# Tuning a minibinder against a Hymenobacter DUF4288 protein

The target, from a Hymenobacter DUF4288 domain-containing protein: MQQPFVRGVTIEAIEGLTCQETAPEPSFWCIQARFAIQIENKTNGMQKYEDRLLVIRAPTEEEAKQKLLPSFEAYAEPYLNSAGLLVRWQFEVFTDSYYLDIQEVDAFLGGQGVEVFSTLNNRRLRTGMNWQPNS

The starting binder, 81 residues long: SIRLSFEKLRLRMNIDKNNPLSREAAERMIAVFRRMLPGTDLEVEMVHNPAAAEATAGMSLEELMRFFFRGFMEELRELRR

Co-folded model of the target and the binder:
């Protein structure tokens, strides 16, 4: 049932380690939030849900969560799917959180974004999505 | 809080060599770790680990990336102890 705990990453060696107690300052948090994908009038069967991993600046984990909640209302704004049914992505619960110890704030302030993860999927190659390096 | 700074840091990614998604997830997370540590000379080695292979069996790419991210953050937490 439960699996043994094991870490995906291990530190093998360190050079030039400096540990500095810093003044309290706003921190970055990575918050995972679950959203139920609700289709109007669907009352049974399978329901999809989405887990989102969101980076936000806040002094504490709880404040990070509170800052995110207002944005979830806009995220839940209903839209019509291809079948003409209303769909909304309703916030369900915070599922996980991690403190981000950012060594250099410039990576987040530079406007380039920090990728935490991405996914790869396969699809049939479509017209307009092919590439030929020689113009 | 305690801010850690490294001149050089060597990481071992504990992967499942028989699962291509495991290597792909690890490669993506290495790119993330480099962006988190721009001033650090980061050296990374991917090593097969049977316990990690067992723990990650059946995981999606996203779940595998979280497995590596969580491990990294836990290692950092222990250094701050």
């Amino acid at each position: 049932m439960q699996q043994p705990f094991v870490r995906g990453v291990t530190i093998e060696a360190i050079e030039g380690l400096t540990c500095q107690e810093t003044a309290p300052e706003p921190s970055f948090w990575c918050i995972q939030a679950r959203f139920a994908i609700q289709i109007e009038n669907k009352t049974n069967g399978m329901q999809k849900y989405e887990d989102r991993l969101l980076v936000i600046r806040a002094p504490t984990e709880e404040e990070a969560k509170q800052k995110l909640l207002p944005s979830f209302e806009a995220y839940a704004e209903p839209y019509l799917n291809s079948a003409g049914l209303l769909v909304r992505w309703q916030f369900e619960v915070f599922t996980d959180s991690y403190y981000l110890d950012i060594q250099e704030v410039d990576a987040f302030l530079g406007g380039q974004g920090v990728e935490v993860f991405s996914t790869l999927n396969n699809r049939r190659l479509r017209t307009g999505m092919n590439w030929q390096p020689n113009s | 809080s305690i801010r850690l700074s490294f001149e050089k840091l060597r990481l071992r990614m504990n992967i499942d060599k028989n699962n291509p998604l495991s290597r792909e997830a690890a490669e993506r997370m290495i790119a993330v770790f480099r962006r988190m540590l721009p001033g650090t000379d980061l050296e990374v080695e991917m090593v097969h680990n049977p316990a990690a292979a067992e723990a990650t069996a059946g995981m999606s790419l996203e779940e595998l990336m979280r497995f590596f991210f969580r491990g990294f953050m836990e290692e950092l937490r222990e250094l701050r102890r």

The site centres on an extended stretch of the target, roughly Val6 to Thr22, which pairs with the binder's first two strands through backbone hydrogen bonds. The binder's third helix lies against this stretch and also reaches target Tyr98, Leu100 and Phe117.

All structures and binding effects here come from computation, not experiment. Each candidate carries mutations in the binder and is compared with the baseline, the best design so far.

## p.Glu24Phe/p.Glu62Arg

Binder Glu24 has no lasting target contact, while Glu62, in the third helix, rests on target Phe117. Which binds more strongly, candidate or baseline?

Neither: they are predicted to be about equivalent, so the baseline stays. Phe24 stays off the interface, and Arg62 adds a hydrogen bond to target Gln32 without evident benefit.

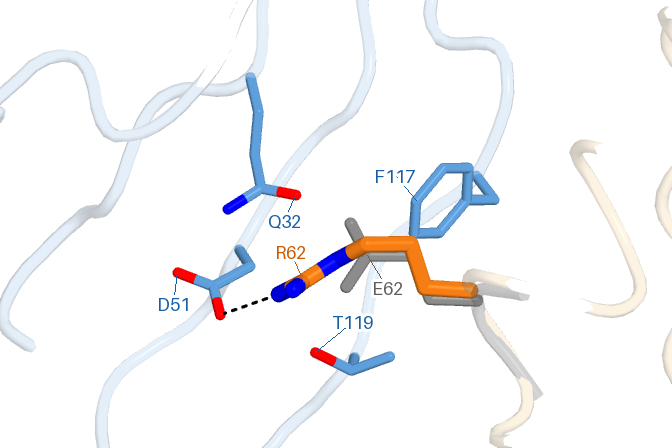
p.Glu62Arg, with the old side chain in gray, the new in orange, and target Gln32, Asp51, Phe117 and Thr119 in blue. Each close-up shows one of several predicted models, with close polar atoms joined by dashes; the text counts only contacts that most of the models share.

## p.Ser1Gly/p.Ala51Glu

Binder Ser1 hydrogen-bonds to target Thr22, and Ala51, in the second helix, touches target Val6. What happens to the bound state?

Its computed stability is about the same, and neither mutation is kept. The binder shifts, leaving Gly1 only grazing the target, while Glu51 still meets target Val6.

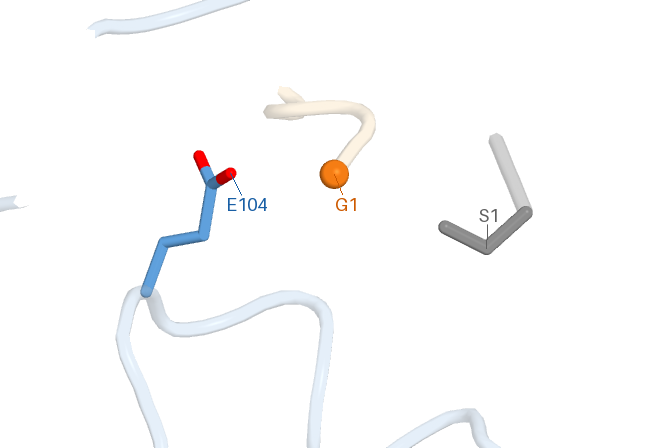
p.Ser1Gly, shown with target Glu104.

## p.Met36Thr/p.Met73Leu/p.Glu74Gln

Binder Met36 brushes target Leu100, Met73 sits against it, and Glu74 forms a salt bridge with target Arg7. Do these helix mutations strengthen the hold?

No, predicted binding stays roughly where it was, and so does the baseline. Thr36 and Leu73 make no steady contact, and Gln74 touches target Arg7 without the charge pairing, which suggests that this salt bridge is dispensable.

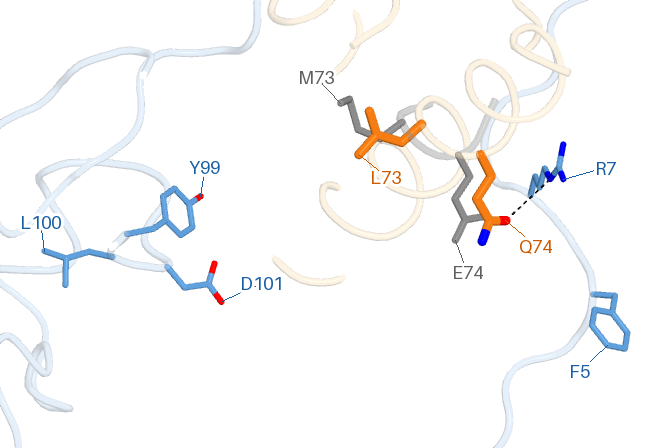
p.Glu74Gln and p.Met73Leu, with target Arg7, Leu100 and Asp101.

## p.Ala52Ser/p.Phe67His/p.Glu75Asp

Binder Ala52 grazes target Val6, and Phe67 covers target Val6 and Gly8. Binder Glu75 forms a salt bridge with target Arg7 and a hydrogen bond to the backbone of target Ile11. What is the verdict?

Unfavourable: predicted binding goes down, and the candidate is dropped. No reliable complex emerges. Histidine is more polar than phenylalanine, and aspartate may be too short to reach both of glutamate's partners, but these effects cannot be separated.

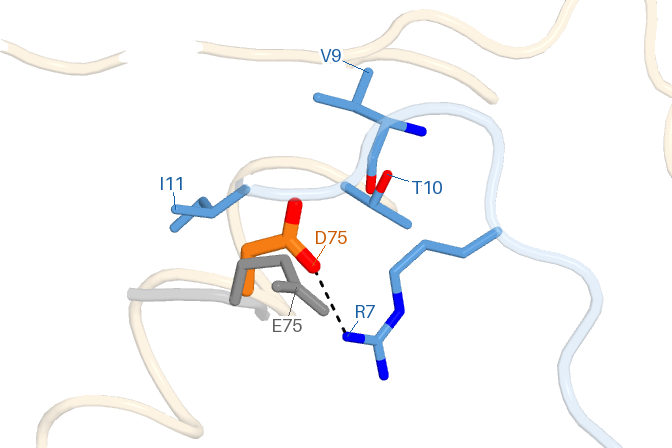
p.Glu75Asp, with target Arg7, Val9, Thr10 and Ile11.

## p.Phe72Thr/p.Met73Phe

In the binder's third helix, Phe72 contacts target Val9 and Met73 contacts target Leu100. How does this candidate rank against the baseline?

They look equivalent in the prediction, so the baseline stands. The binder shifts, Thr72 only skims target Cys19, and Phe73 finds no steady partner. New contacts elsewhere, including a hydrogen bond from binder Ser5 to target Thr18, may offset the lost packing.

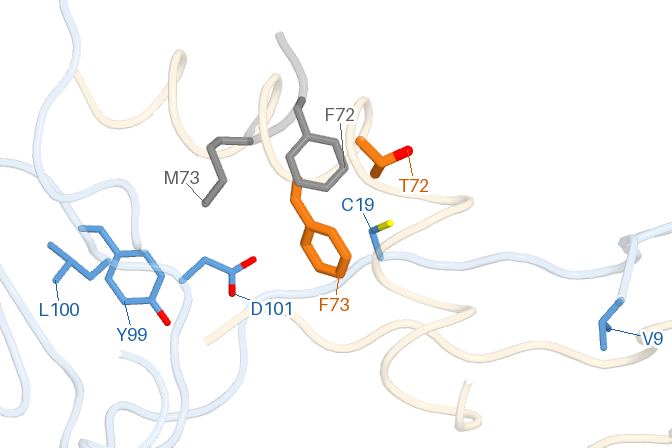
p.Phe72Thr and p.Met73Phe, with target Val9, Cys19 and Leu100.

## p.Ala52Gly/p.Phe67Asn

Binder Ala52 lies at the fringe of the site, while the Phe67 ring rests on target Val6 and Gly8. How is the bound state affected?

It is predicted to be destabilised, and the mutations are discarded. The binder cannot be placed with confidence. Glycine may loosen the second helix, and asparagine, like histidine earlier, may be too polar to replace a phenyl ring lying against the target's backbone.

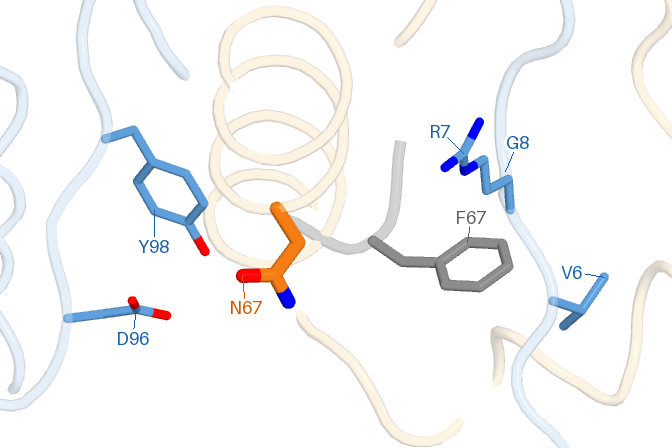
p.Phe67Asn, with target Val6, Arg7 and Gly8.

## p.Phe6Tyr/p.Arg80Met

Phe6, in the loop between the binder's first two strands, touches target Ile14 and Leu17. Binder Arg80, at the end of the third helix, forms a salt bridge with target Asp101. Does the binder hold on more tightly?

No, computed binding gets weaker, and the baseline remains. There is no trustworthy pose to inspect. Tyrosine's hydroxyl may suit the nonpolar patch poorly, though the charge at position 80 disappears too.

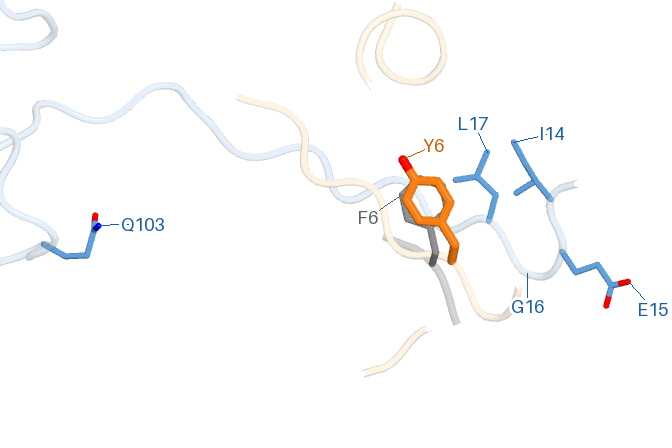
p.Phe6Tyr, with target Ile14, Leu17 and Gln103.

## p.Leu4Ser/p.Arg80Lys

Leu4, on the binder's first strand, lies against target Leu17 and Cys19, while binder Arg80 pairs with target Asp101. How should this pair be judged?

As unfavourable: modelled binding falls, and the pair is set aside. The binding geometry is uncertain. Since lysine keeps the positive charge, the likelier cause is serine removing nonpolar bulk from the strand.

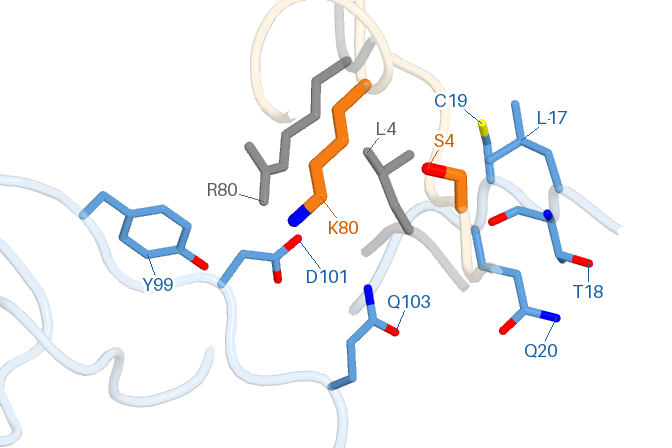
p.Leu4Ser and p.Arg80Lys, with target Leu17, Cys19 and Asp101.

## p.Phe6Leu/p.Leu11His/p.Arg80His

Binder Phe6 meets target Ile14 and Leu17, binder Leu11 meets target Val9 and Ile11, and binder Arg80 pairs with target Asp101. Is the candidate or the baseline stronger?

The baseline is predicted to bind more strongly and is retained. The candidate has no dependable pose. A polar histidine among the second strand's hydrophobic partners could be costly, as could losing the ring at position 6.

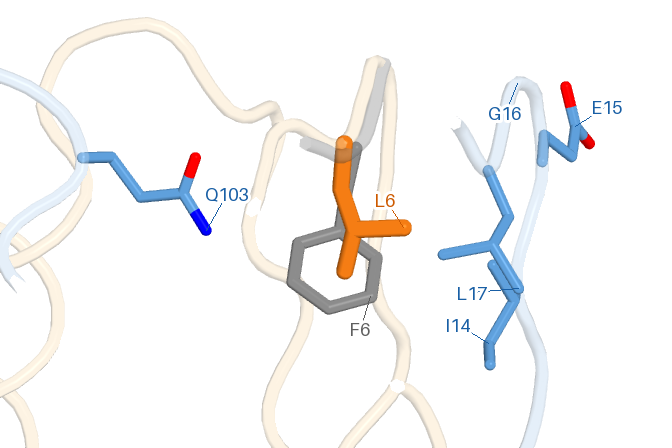
p.Phe6Leu, with target Ile14, Leu17 and Gln103.

## p.Leu9Glu/p.Met65Glu

Leu9, on the binder's second strand, contacts target Ile11 and Ile14, and binder Met65 leans on target Phe117. What is the impact on the bound state?

It is computed to be less stable, so neither mutation carries forward. No clear binding mode appears. Both mutations put a charge against nonpolar side chains, where shedding water is probably expensive.

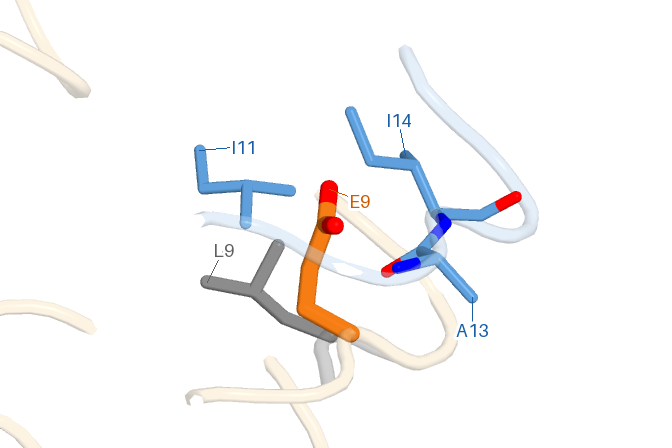
p.Leu9Glu, with target Ile11, Ala13 and Ile14.

## p.Ser1Gly/p.Arg70Phe

Binder Ser1 hydrogen-bonds to target Thr22, while Arg70, in the third helix, has no consistent partner. Do these mutations strengthen the grip?

Yes, predicted binding strengthens, and this becomes the baseline. Gly1 keeps the backbone pairing with target Thr22, and Phe70 reaches target Tyr98. Binder Met29 and Met36 also gain contacts with target Phe117 and Phe108, respectively. Added hydrophobic packing is a plausible reason, though neither mutation is tested alone.

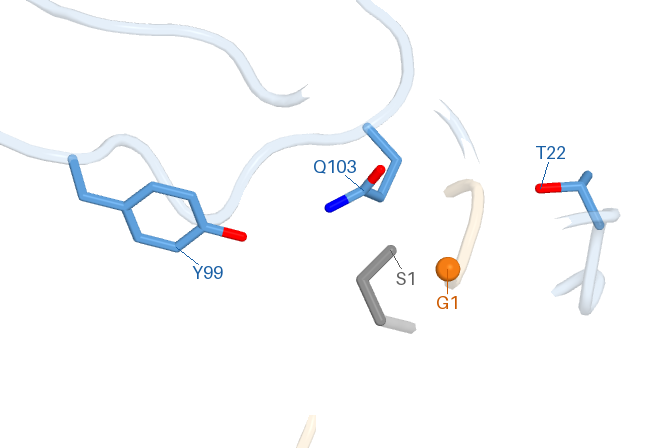
p.Ser1Gly, with target Thr22, Tyr99 and Gln103.

## p.Leu4Arg/p.Glu75Ile

Binder Leu4 touches target Cys19, and binder Glu75 links the target's Arg7 side chain and Ile11 backbone. What verdict does this candidate earn?

Strongly unfavourable: expected binding drops far below the baseline, which stays. No convincing complex is found. Arginine brings charge to a nonpolar contact, while isoleucine can make neither of glutamate's polar bonds, and either could explain the loss.

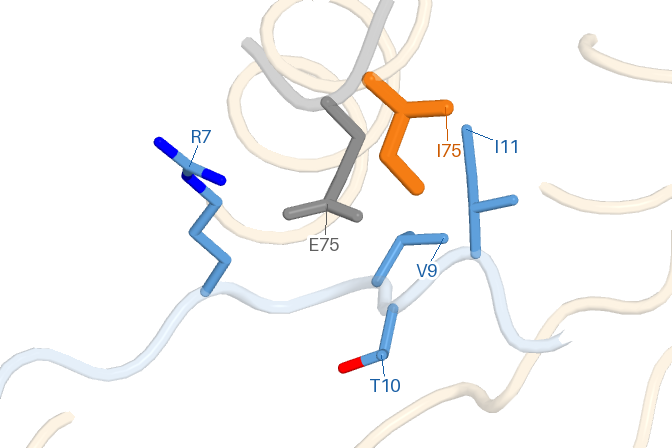
p.Glu75Ile, with target Arg7, Val9, Thr10 and Ile11.

## p.Ser5Asn/p.Glu7Asp/p.Arg80Leu

Binder Ser5 and Glu7 pair through their backbones with target Thr18 and Glu15, and binder Arg80 holds target Asp101 by a salt bridge and a hydrogen bond. Which design binds better?

The baseline does in the prediction, and it is kept. Asn5 and Asp7 preserve the pairing, while Leu80 has no steady contact. That loss may matter, as may the generally poor strand-forming tendency of asparagine and aspartate.

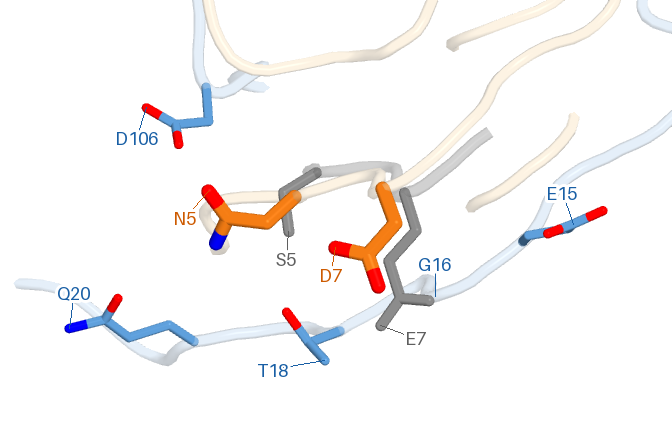
p.Ser5Asn and p.Glu7Asp, with target Glu15, Gly16 and Thr18.

## p.Leu11Met/p.Arg12Trp/p.Met13Glu

On the binder's second strand, Leu11 and Met13 both touch target Val9. Between them, Arg12 hydrogen-bonds to target Thr10 and forms a salt bridge with target Glu12. How does the bound state respond?

It is greatly destabilised in the model, and the candidate is rejected. Its placement is unresolved. Tryptophan cannot supply the salt bridge, and glutamate puts charge on the strand's nonpolar face, so both faces may suffer.

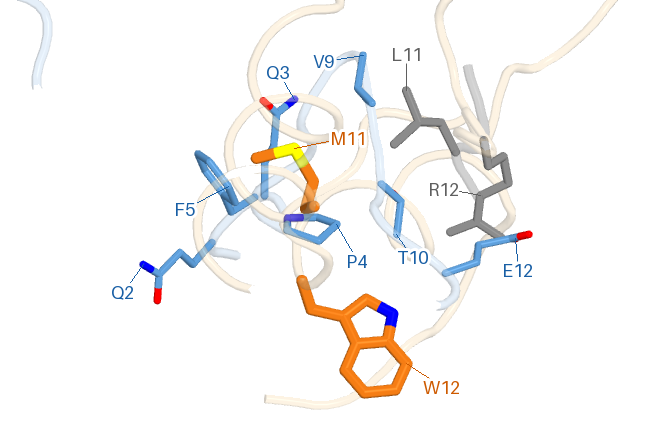
p.Arg12Trp and p.Leu11Met, with target Val9, Thr10 and Glu12.

## p.Phe6Tyr/p.Phe70Leu

Binder Phe6 sits against target Ile14 and Leu17, and binder Phe70 against target Tyr98. Is the hold any firmer?

No, predicted binding is far weaker, and the baseline stands. No pose is reliable. All three candidates that replace Phe6 do worse, hinting that this patch prefers a plain phenyl ring, although each carries other mutations.

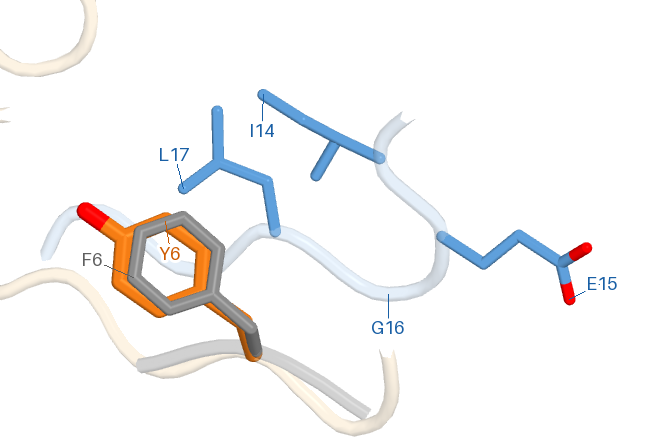
p.Phe6Tyr, with target Ile14, Glu15, Gly16 and Leu17.

## p.Glu62Trp/p.Arg66Phe

In the binder's third helix, Glu62 hydrogen-bonds to target Thr119 but lies near the like charge of target Asp51. Binder Arg66 hydrogen-bonds to target Gln32 and touches target Phe117. What is the verdict here?

Favourable: computed binding goes up, and both mutations join the baseline. Trp62 spreads across target Gln32, Asp51, Arg52, Leu53, Phe117 and Thr119, while Phe66 meets target Tyr98 and Phe117. Binder Ile2 and Leu4 also gain backbone hydrogen bonds to target Glu104. Together, the mutations probably bury more surface while relieving the charge repulsion.

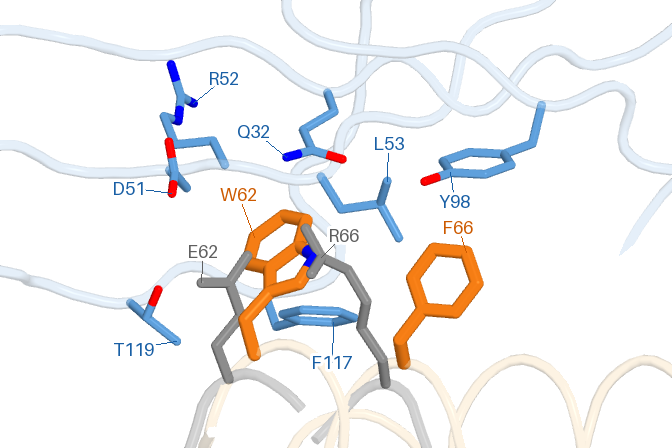
p.Glu62Trp and p.Arg66Phe, with target Gln32, Asp51, Leu53, Tyr98 and Phe117.

## p.Lys8Leu/p.Phe70Arg/p.Arg80Ile

Lys8, on the binder's second strand, pairs through its backbone with target Glu15. Binder Phe70 now touches target Cys30, Tyr98 and Leu100, and binder Arg80 bridges to target Asp101. Which comes out ahead, candidate or baseline?

The candidate appears stronger in the prediction and becomes the baseline. Leu8 keeps lysine's contacts, Arg70 has no steady partner, and Ile80 touches target Gln103. Binder Leu9 also regains target Ile14. These contacts do not readily explain the gain, but neither Phe70 nor the Arg80 salt bridge seems essential in this setting.

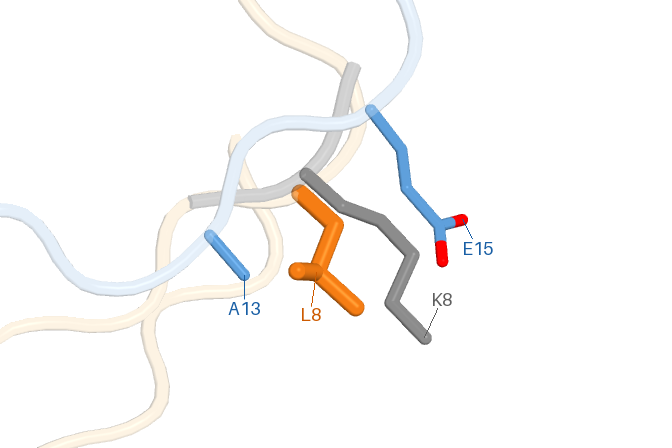
p.Lys8Leu, with target Ala13 and Glu15.

## p.Ile2Leu/p.Arg28Leu/p.Met36Phe

Binder Ile2 pairs with the backbone of target Glu104. In the binder's first helix, Arg28 grazes target Ser118 and Thr119, while Met36 contacts target Ala107 and Phe108. What do these mutations do to the bound state?

They are predicted to destabilise it and are not kept. Leu2 adds a contact with target Glu21 and Phe36 one with target Val116, while Leu28 has no steady contact and binder Leu61 loses target Thr119. The contacts give no clear reason for the decline.

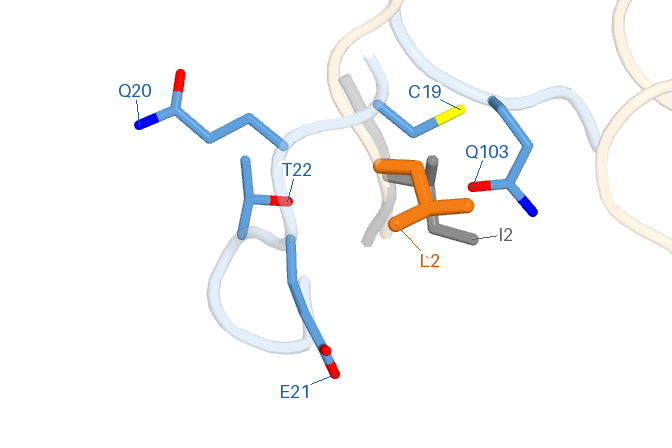
p.Ile2Leu, with target Cys19, Gln20, Glu21 and Thr22.

## The best design

The best design overall: GIRLSFELLRLRMNIDKNNPLSREAAERMIAVFRRMLPGTDLEVEMVHNPAAAEATAGMSLWELMFFFFRGFMEELRELIR

It carries p.Ser1Gly/p.Lys8Leu/p.Glu62Trp/p.Arg66Phe/p.Arg80Ile, with position 70 back to arginine. It is predicted to bind far better than the starting binder, through a confidently modelled interface.

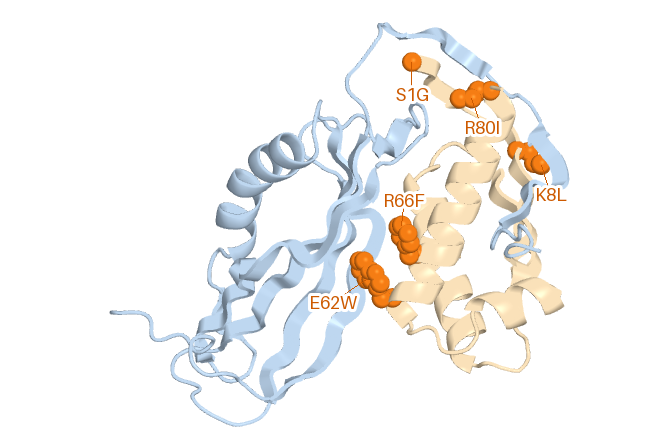
The final complex, with the target in pale blue, the binder in pale orange and side chains that differ from the start as orange spheres.

## What this target wants from a binder

The predictions favour strands that pair along target Gly8 to Thr22 and present hydrophobic side chains to target Val9, Ile11, Ile14, Leu17 and Cys19. Binder Leu4, Phe6, Leu9, Leu11 and Met13 fill that role, while binder Arg12 complements target Glu12 from the opposite face.

On the binder's third helix, they favour large aromatics at positions 62 and 66, covering the surface around target Leu53, Tyr98 and Phe117. They also favour keeping Met65 and Phe67 nonpolar, and a glutamate at 75 that reaches both target Arg7 and the target's Ile11 backbone. The salt bridges from binder positions 74 and 80 look more negotiable.

Because the mutations come in groups, these preferences are inferences. The clearest predicted risks are polar or charged side chains at the strands' hydrophobic positions, and replacing binder Phe6, Phe67 or Glu75.